Tuning a minibinder against a bacterial HDOD domain-containing protein

The target is a bacterial HDOD domain-containing protein, or possibly one domain of it: MATAGDILARFNEIKTLPHVAIKLSQLISDENSSLNQFEELIRMDPGLVIRLLRTVNSPYYGLMNKVDSISRAVMFIGLKGLRNMVVTEALRDIFRLGPDEEIFSRNRLWLHSAAVAICSQMIAERIFGLKGEDAYLCGILHDIGLIVADQTVHAKLIEVFSAYAPARSLTEIENEIVGTNHTVIGAQLAKQWNLPETVQEGIRQHHRYREFIKPGSPAGLVQCADYIVSQMSYAMVPNYRALLAPEIADHIKLNLQEYKALTRDLPDEMARARELYEGAAHD

The starting design is a minibinder of 90 residues: MSKKEKVIERLRKAAVEMAMNGEMTEENAEIQLKKAAHRIIEELGEEEGMSSDEKWFIRRELLRELDDGQELAKEIIEEALEEARRRAEQ

The site draws on three stretches of the target. One runs from helical E125, R126, I127 and F128 into a loop of G129, L130 and K131. Another is a highly charged helical surface bearing A261, R264, D265, D268, E269 and R272. The third includes P59, Y60, Y61 and G62. The binder faces them mainly with its second and third helices.

All structures and binding effects described here are computed predictions, not experimental findings. Each trial makes a substitution in the best design so far, the incumbent, and is judged against it.

Trial 1 is K55→E, in the binder's third helix. Here's what it does to this binder: it sharply lowers predicted affinity. K55 lies near the target's R264, another positive charge, so glutamate might look like the better partner. Yet the variant cannot be placed on the target with any confidence. The contacts don't explain the loss, and lysine stays.

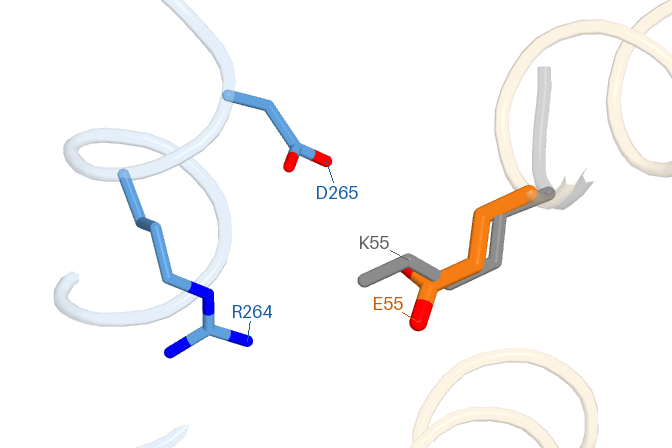
K55→E, with the variant laid onto the earlier design's pose, showing the old side chain in gray, the new one in orange and the target's R264 and D265 in blue. Dashes in these pictures mark polar contacts in a single prediction; only those that persist from model to model count as bonds in the text.

Where D67→G is made, in trial 2, the binder's modelled affinity drops. D67 sits in a binder loop and forms a salt bridge with the target's K131, while glycine makes no lasting contact. Losing that charge pair is the likely cost, and glycine may also loosen the loop. The aspartate is kept.

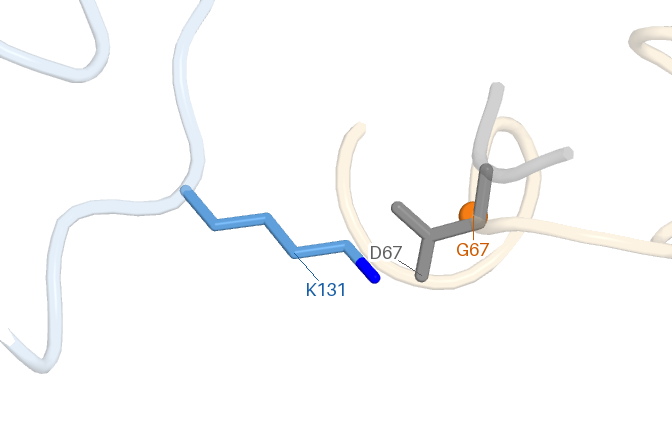
D67→G beside the target's K131.

In trial 3, the model suggests that D53→R leaves affinity for the target far lower than before. D53, in the binder's third helix, makes a salt bridge with the target's R272. Arginine puts a positive charge beside that positive partner, and the resulting repulsion plausibly accounts for much of the damage. The starting design remains the incumbent.

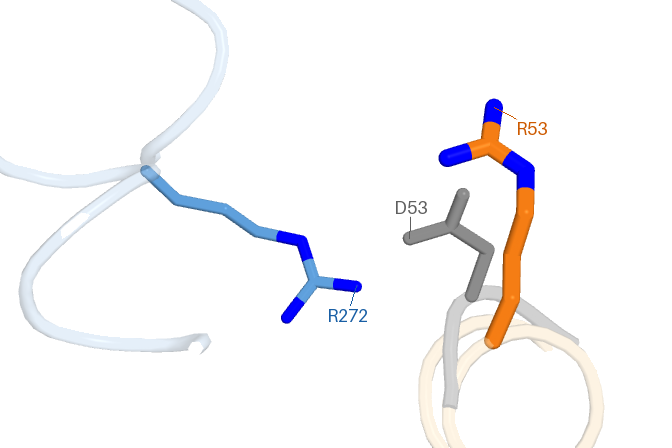
D53→R beside the target's R272.

Trial 4 makes R59→H, and here's the predicted effect: affinity falls steeply. From the binder's third helix, R59 rests against the target's R126, despite their shared charge, and forms a salt bridge with the target's D265. Histidine is shorter and mostly neutral, so it probably cannot reproduce that arrangement. With no reliable bound position for the variant, its contacts are unknown. Arginine stays.

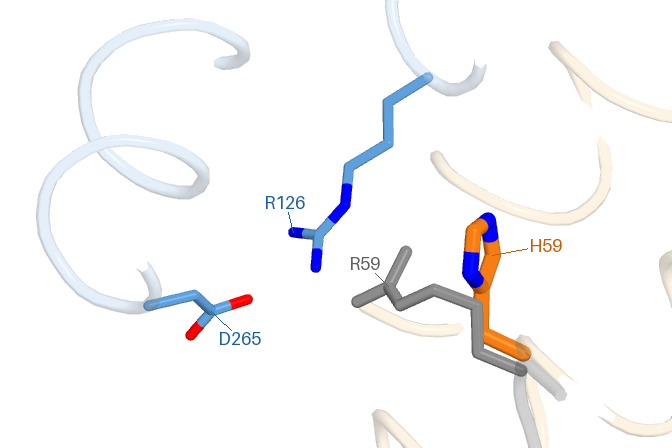
R59→H, with the variant laid onto the earlier design's pose, near the target's R126 and D265.

With K55→T, in trial 5, computed affinity plunges. Threonine removes the positive charge near the target's R264 without adding a negative one, but again no dependable binding arrangement emerges. Since an acidic and a neutral replacement both fail, glutamate's charge cannot be the whole story in trial 1. Lysine seems to supply something its contacts don't reveal, and it is retained.

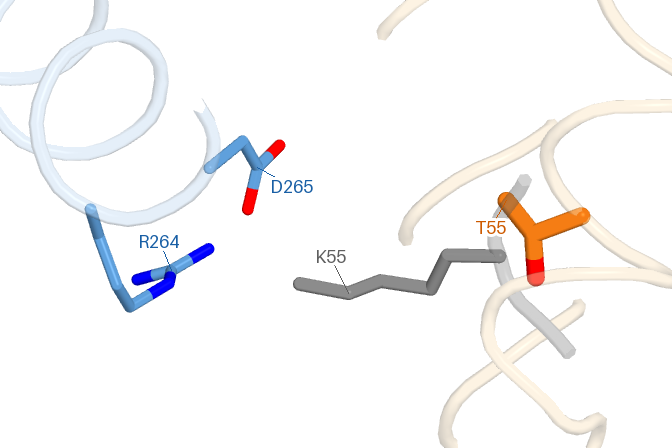
K55→T near the target's R264 and D265.

Trial 6 is I31→Q, and the model suggests that it leaves affinity higher than before. I31, in the binder's second helix, leans on the target's G129. Glutamine keeps that contact and adds a hydrogen bond to the backbone of the target's F128. Where a helix gives way to a loop, backbone groups are often free to pair with an amide, something isoleucine's hydrocarbon cannot offer. That likely explains the gain, and the Q31 design becomes the incumbent.

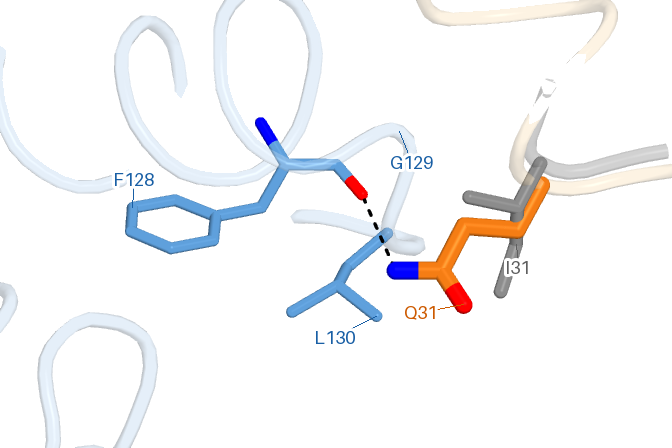
I31→Q beside the target's F128, G129 and L130.

Here's what W56→D does in trial 7: it greatly lowers expected affinity. W56, in the binder's third helix, lies against the target's G62 and R272 and hydrogen bonds to its E269. Aspartate forms a salt bridge with R272 but brings a negative charge close to E269. Elsewhere, the binder's Q31 now touches the target's L130, and the binder's R60 bonds to the backbone of the target's Y60 while nearing the like-charged R272. The new repulsions may outweigh the new attractions. Tryptophan stays.

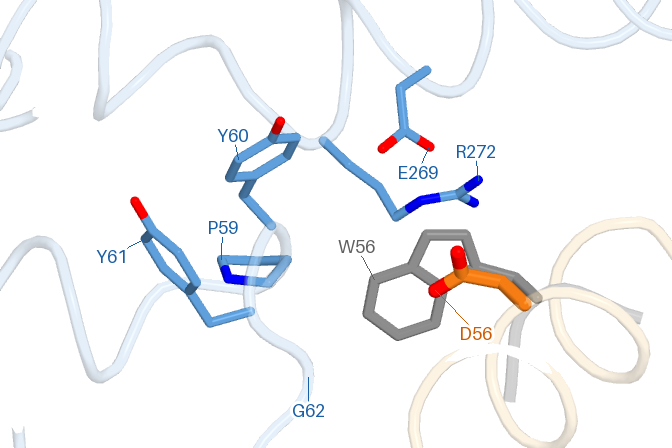
W56→D among the target's P59, Y60, Y61, G62, E269 and R272.

Where K34→R is made, in trial 8, predicted affinity climbs. K34, in the binder's second helix, sits near the positive charge of the target's K131. Arginine is just as positive, but it settles against the target's G129 and K131 and hydrogen bonds to the G129 backbone. Its longer reach and flat, hydrogen-donating tip appear to suit this loop. R34 is carried forward with Q31 in the new incumbent.

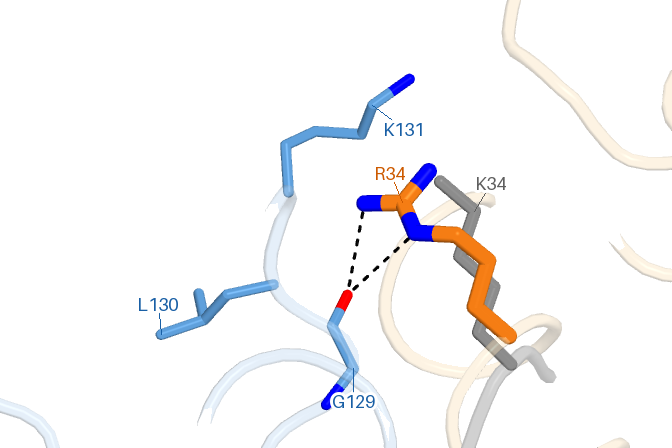
K34→R beside the target's G129, L130 and K131.

In trial 9, the model suggests that E46→S leaves affinity about where it was. E46, in the binder's second helix, only grazes the target's R264, and serine has no consistent contact. The binder's K35 also stops resting on the target's F128, at no evident cost. Position 46 looks peripheral, and the incumbent stands.

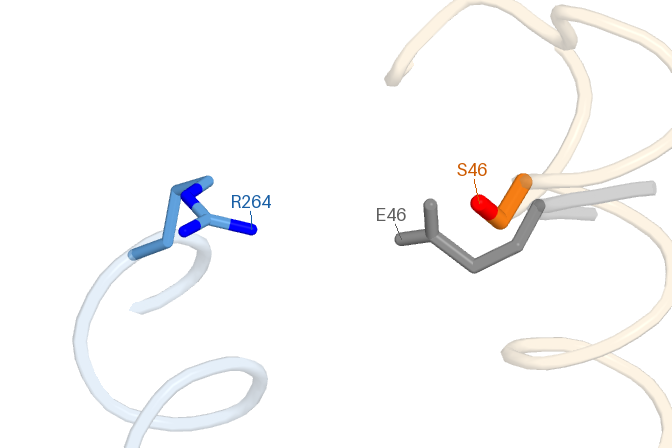
E46→S near the target's R264.

Trial 10 is E46→Q, and here's the computed result: affinity is essentially unchanged. Glutamine keeps glutamate's shape without its charge and gives up the faint contact with the target's R264. The binder's W56 also parts from the target's P59, and the binder's R60 loses a salt bridge with the target's E269. None of these seems essential, but with no gain, E46 stays.

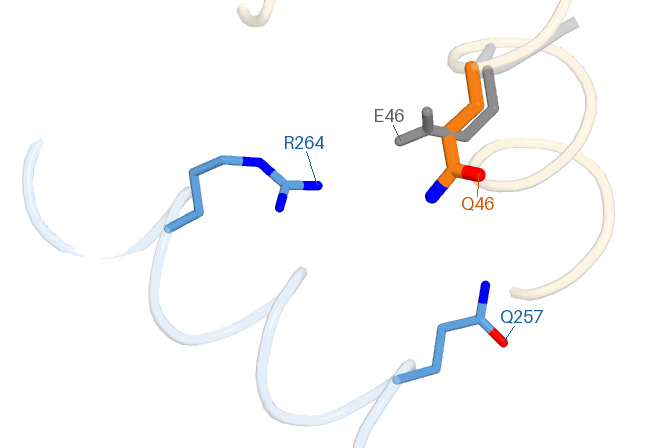
E46→Q near the target's Q257 and R264.

With K35→I, in trial 11, modelled affinity is roughly preserved. In the incumbent, K35 extends from the second helix across the target's I127, F128 and G129. Isoleucine still meets F128 and G129. This suggests that lysine's hydrocarbon stem matters more here than its charge. The substitution is not adopted.

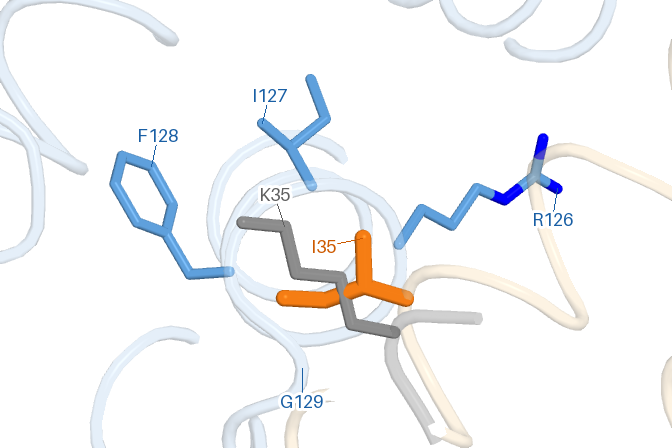
K35→I beside the target's R126, I127, F128 and G129.

For K35→R, in trial 12, the model puts affinity at about its previous level. Arginine lies against the target's I127 and F128 and hydrogen bonds to the I127 backbone. It no longer touches the target's G129, however, and the binder's W56 loses contact with the target's P59. Gains and losses may cancel, so an extra backbone bond is no guarantee of improvement. K35 remains.

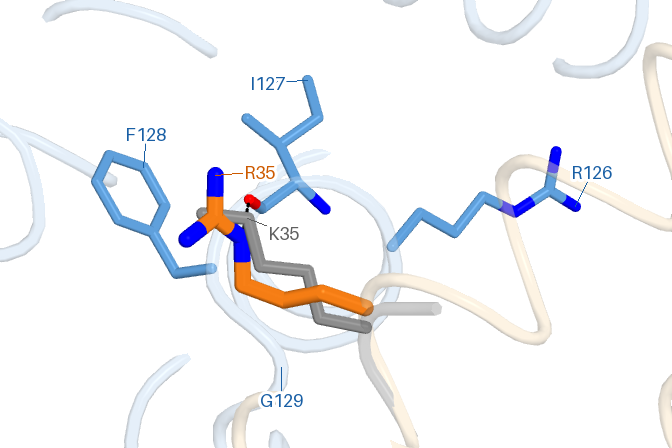
K35→R beside the target's R126, I127, F128 and G129.

Here's what D53→S does in trial 13: it keeps predicted affinity about the same. The salt bridge with the target's R272 dwindles to a glancing touch, and the binder's W56 again leaves the target's P59. Read alongside trial 3, this implies that the bridge is dispensable and that arginine's charge or bulk is the real problem. The incumbent keeps D53.

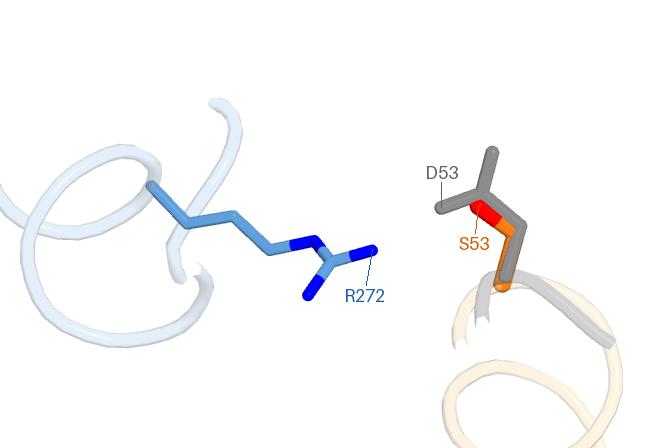
D53→S beside the target's R272.

Where Q31→G is made, in trial 14, expected affinity falls. Without a side chain, this binder position loses its hydrogen bond to the backbone of the target's F128 and only brushes the neighbouring G129. That supports the idea that glutamine helps by reaching the backbone with a polar tip. Q31 is kept.

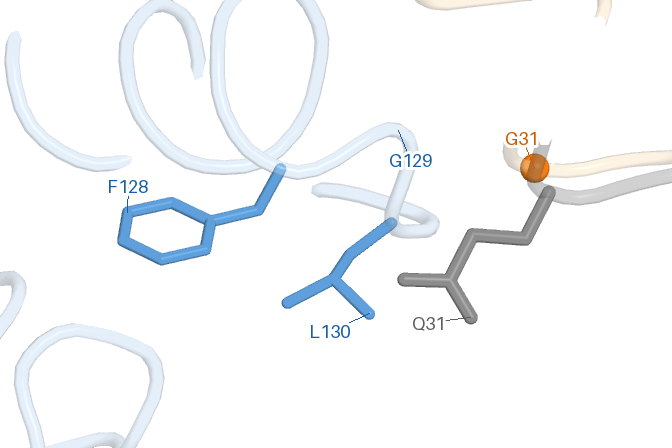
Q31→G beside the target's F128, G129 and L130.

In trial 15, the model suggests that E46→K leaves affinity much as it was. A faint contact with the target's R264 gives way to an equally faint one with its Q257. The binder's W56 loses touch with the target's P59, and the binder's R64 loses a hydrogen bond to the backbone of the target's Y61. Even charge reversal is tolerated, probably because position 46 lies at the rim. The incumbent is unchanged.

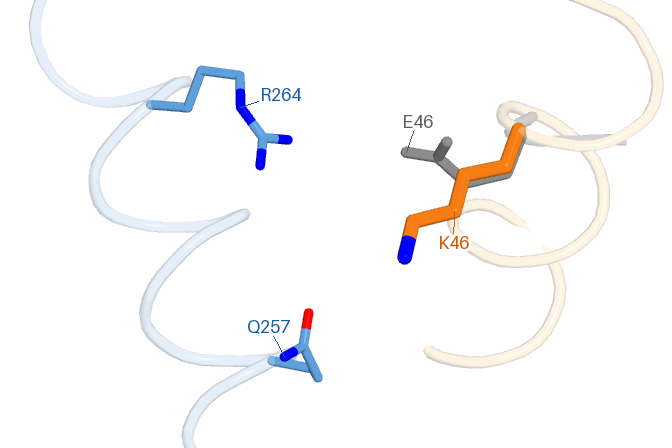
E46→K near the target's Q257 and R264.

Trial 16 makes W56→Q, and here's what the model predicts: affinity holds about level. Glutamine gives up the ring's contacts with the target's P59 and G62, but still hydrogen bonds to its E269 and rests on its R272. Meanwhile, the binder's S52 gains contact with the target's D268 and a hydrogen bond to R272, the binder's F57 meets the target's M64, and the binder's K55 is no longer close to the target's R264. Set against aspartate's result, this suggests that a neutral hydrogen bond donor matters more than a ring, though the other shifts may compensate. W56 stays.

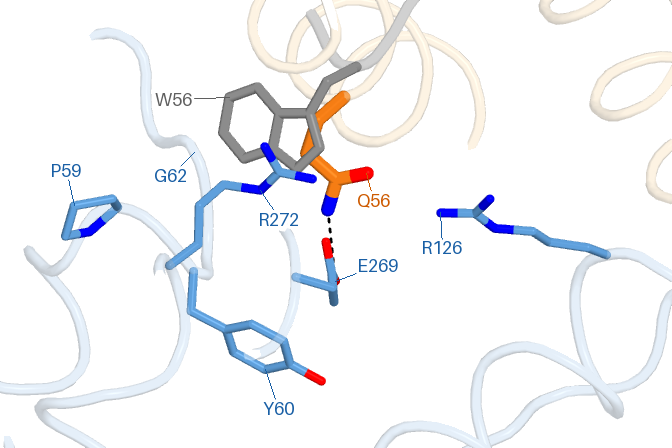
W56→Q among the target's P59, Y60, G62, R126, E269 and R272.

With R34→S, in trial 17, computed affinity drops sharply. Serine scarcely reaches the target's E125 and G129. Gone are arginine's hydrogen bond to the G129 backbone and its close fit against the target's G129 and K131. Serine is probably too short, and since lysine also trails arginine, both reach and the shape of the tip seem to count. R34 is retained.

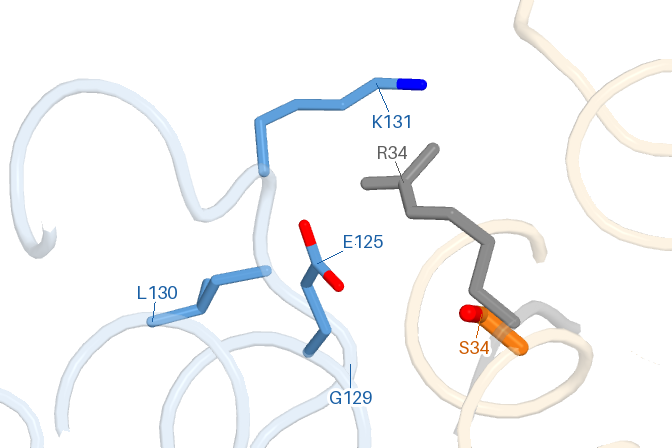
R34→S near the target's E125, G129, L130 and K131.

The best design overall carries I31→Q/K34→R and is predicted to bind far better than the start, with a confidently modelled interface: MSKKEKVIERLRKAAVEMAMNGEMTEENAEQQLRKAAHRIIEELGEEEGMSSDEKWFIRRELLRELDDGQELAKEIIEEALEEARRRAEQ

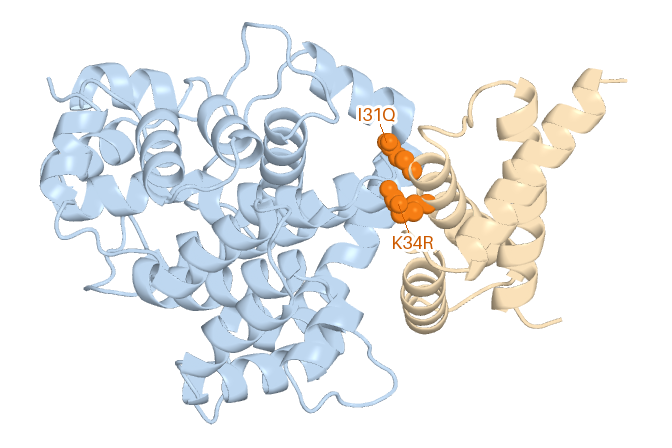
The whole final complex, with the target in pale blue, the binder in pale orange and the side chains from I31→Q/K34→R as orange spheres.

The predictions favor a binder that meets the target's F128 to K131 stretch with long side chains able to hydrogen bond to its backbone: glutamine at binder position 31 and arginine at 34. Shrinking either is costly. Beside them, position 35 seems to need only a side chain that can lie along the surface, with lysine, isoleucine and arginine serving about equally. Aspartate at binder position 67, paired with the target's K131, is preferred to glycine.

Facing the target's charged helix, the predictions favor keeping the binder's K55 and R59, even though each sits near a like charge. Binder position 56 is best served by a neutral donor that reaches the target's E269, either tryptophan or glutamine. Position 53 accepts aspartate or serine, and position 46 tolerates every replacement tried. What to avoid is a new like charge against this helix, such as arginine at binder position 53 beside the target's R272, or aspartate at 56 beside the target's E269.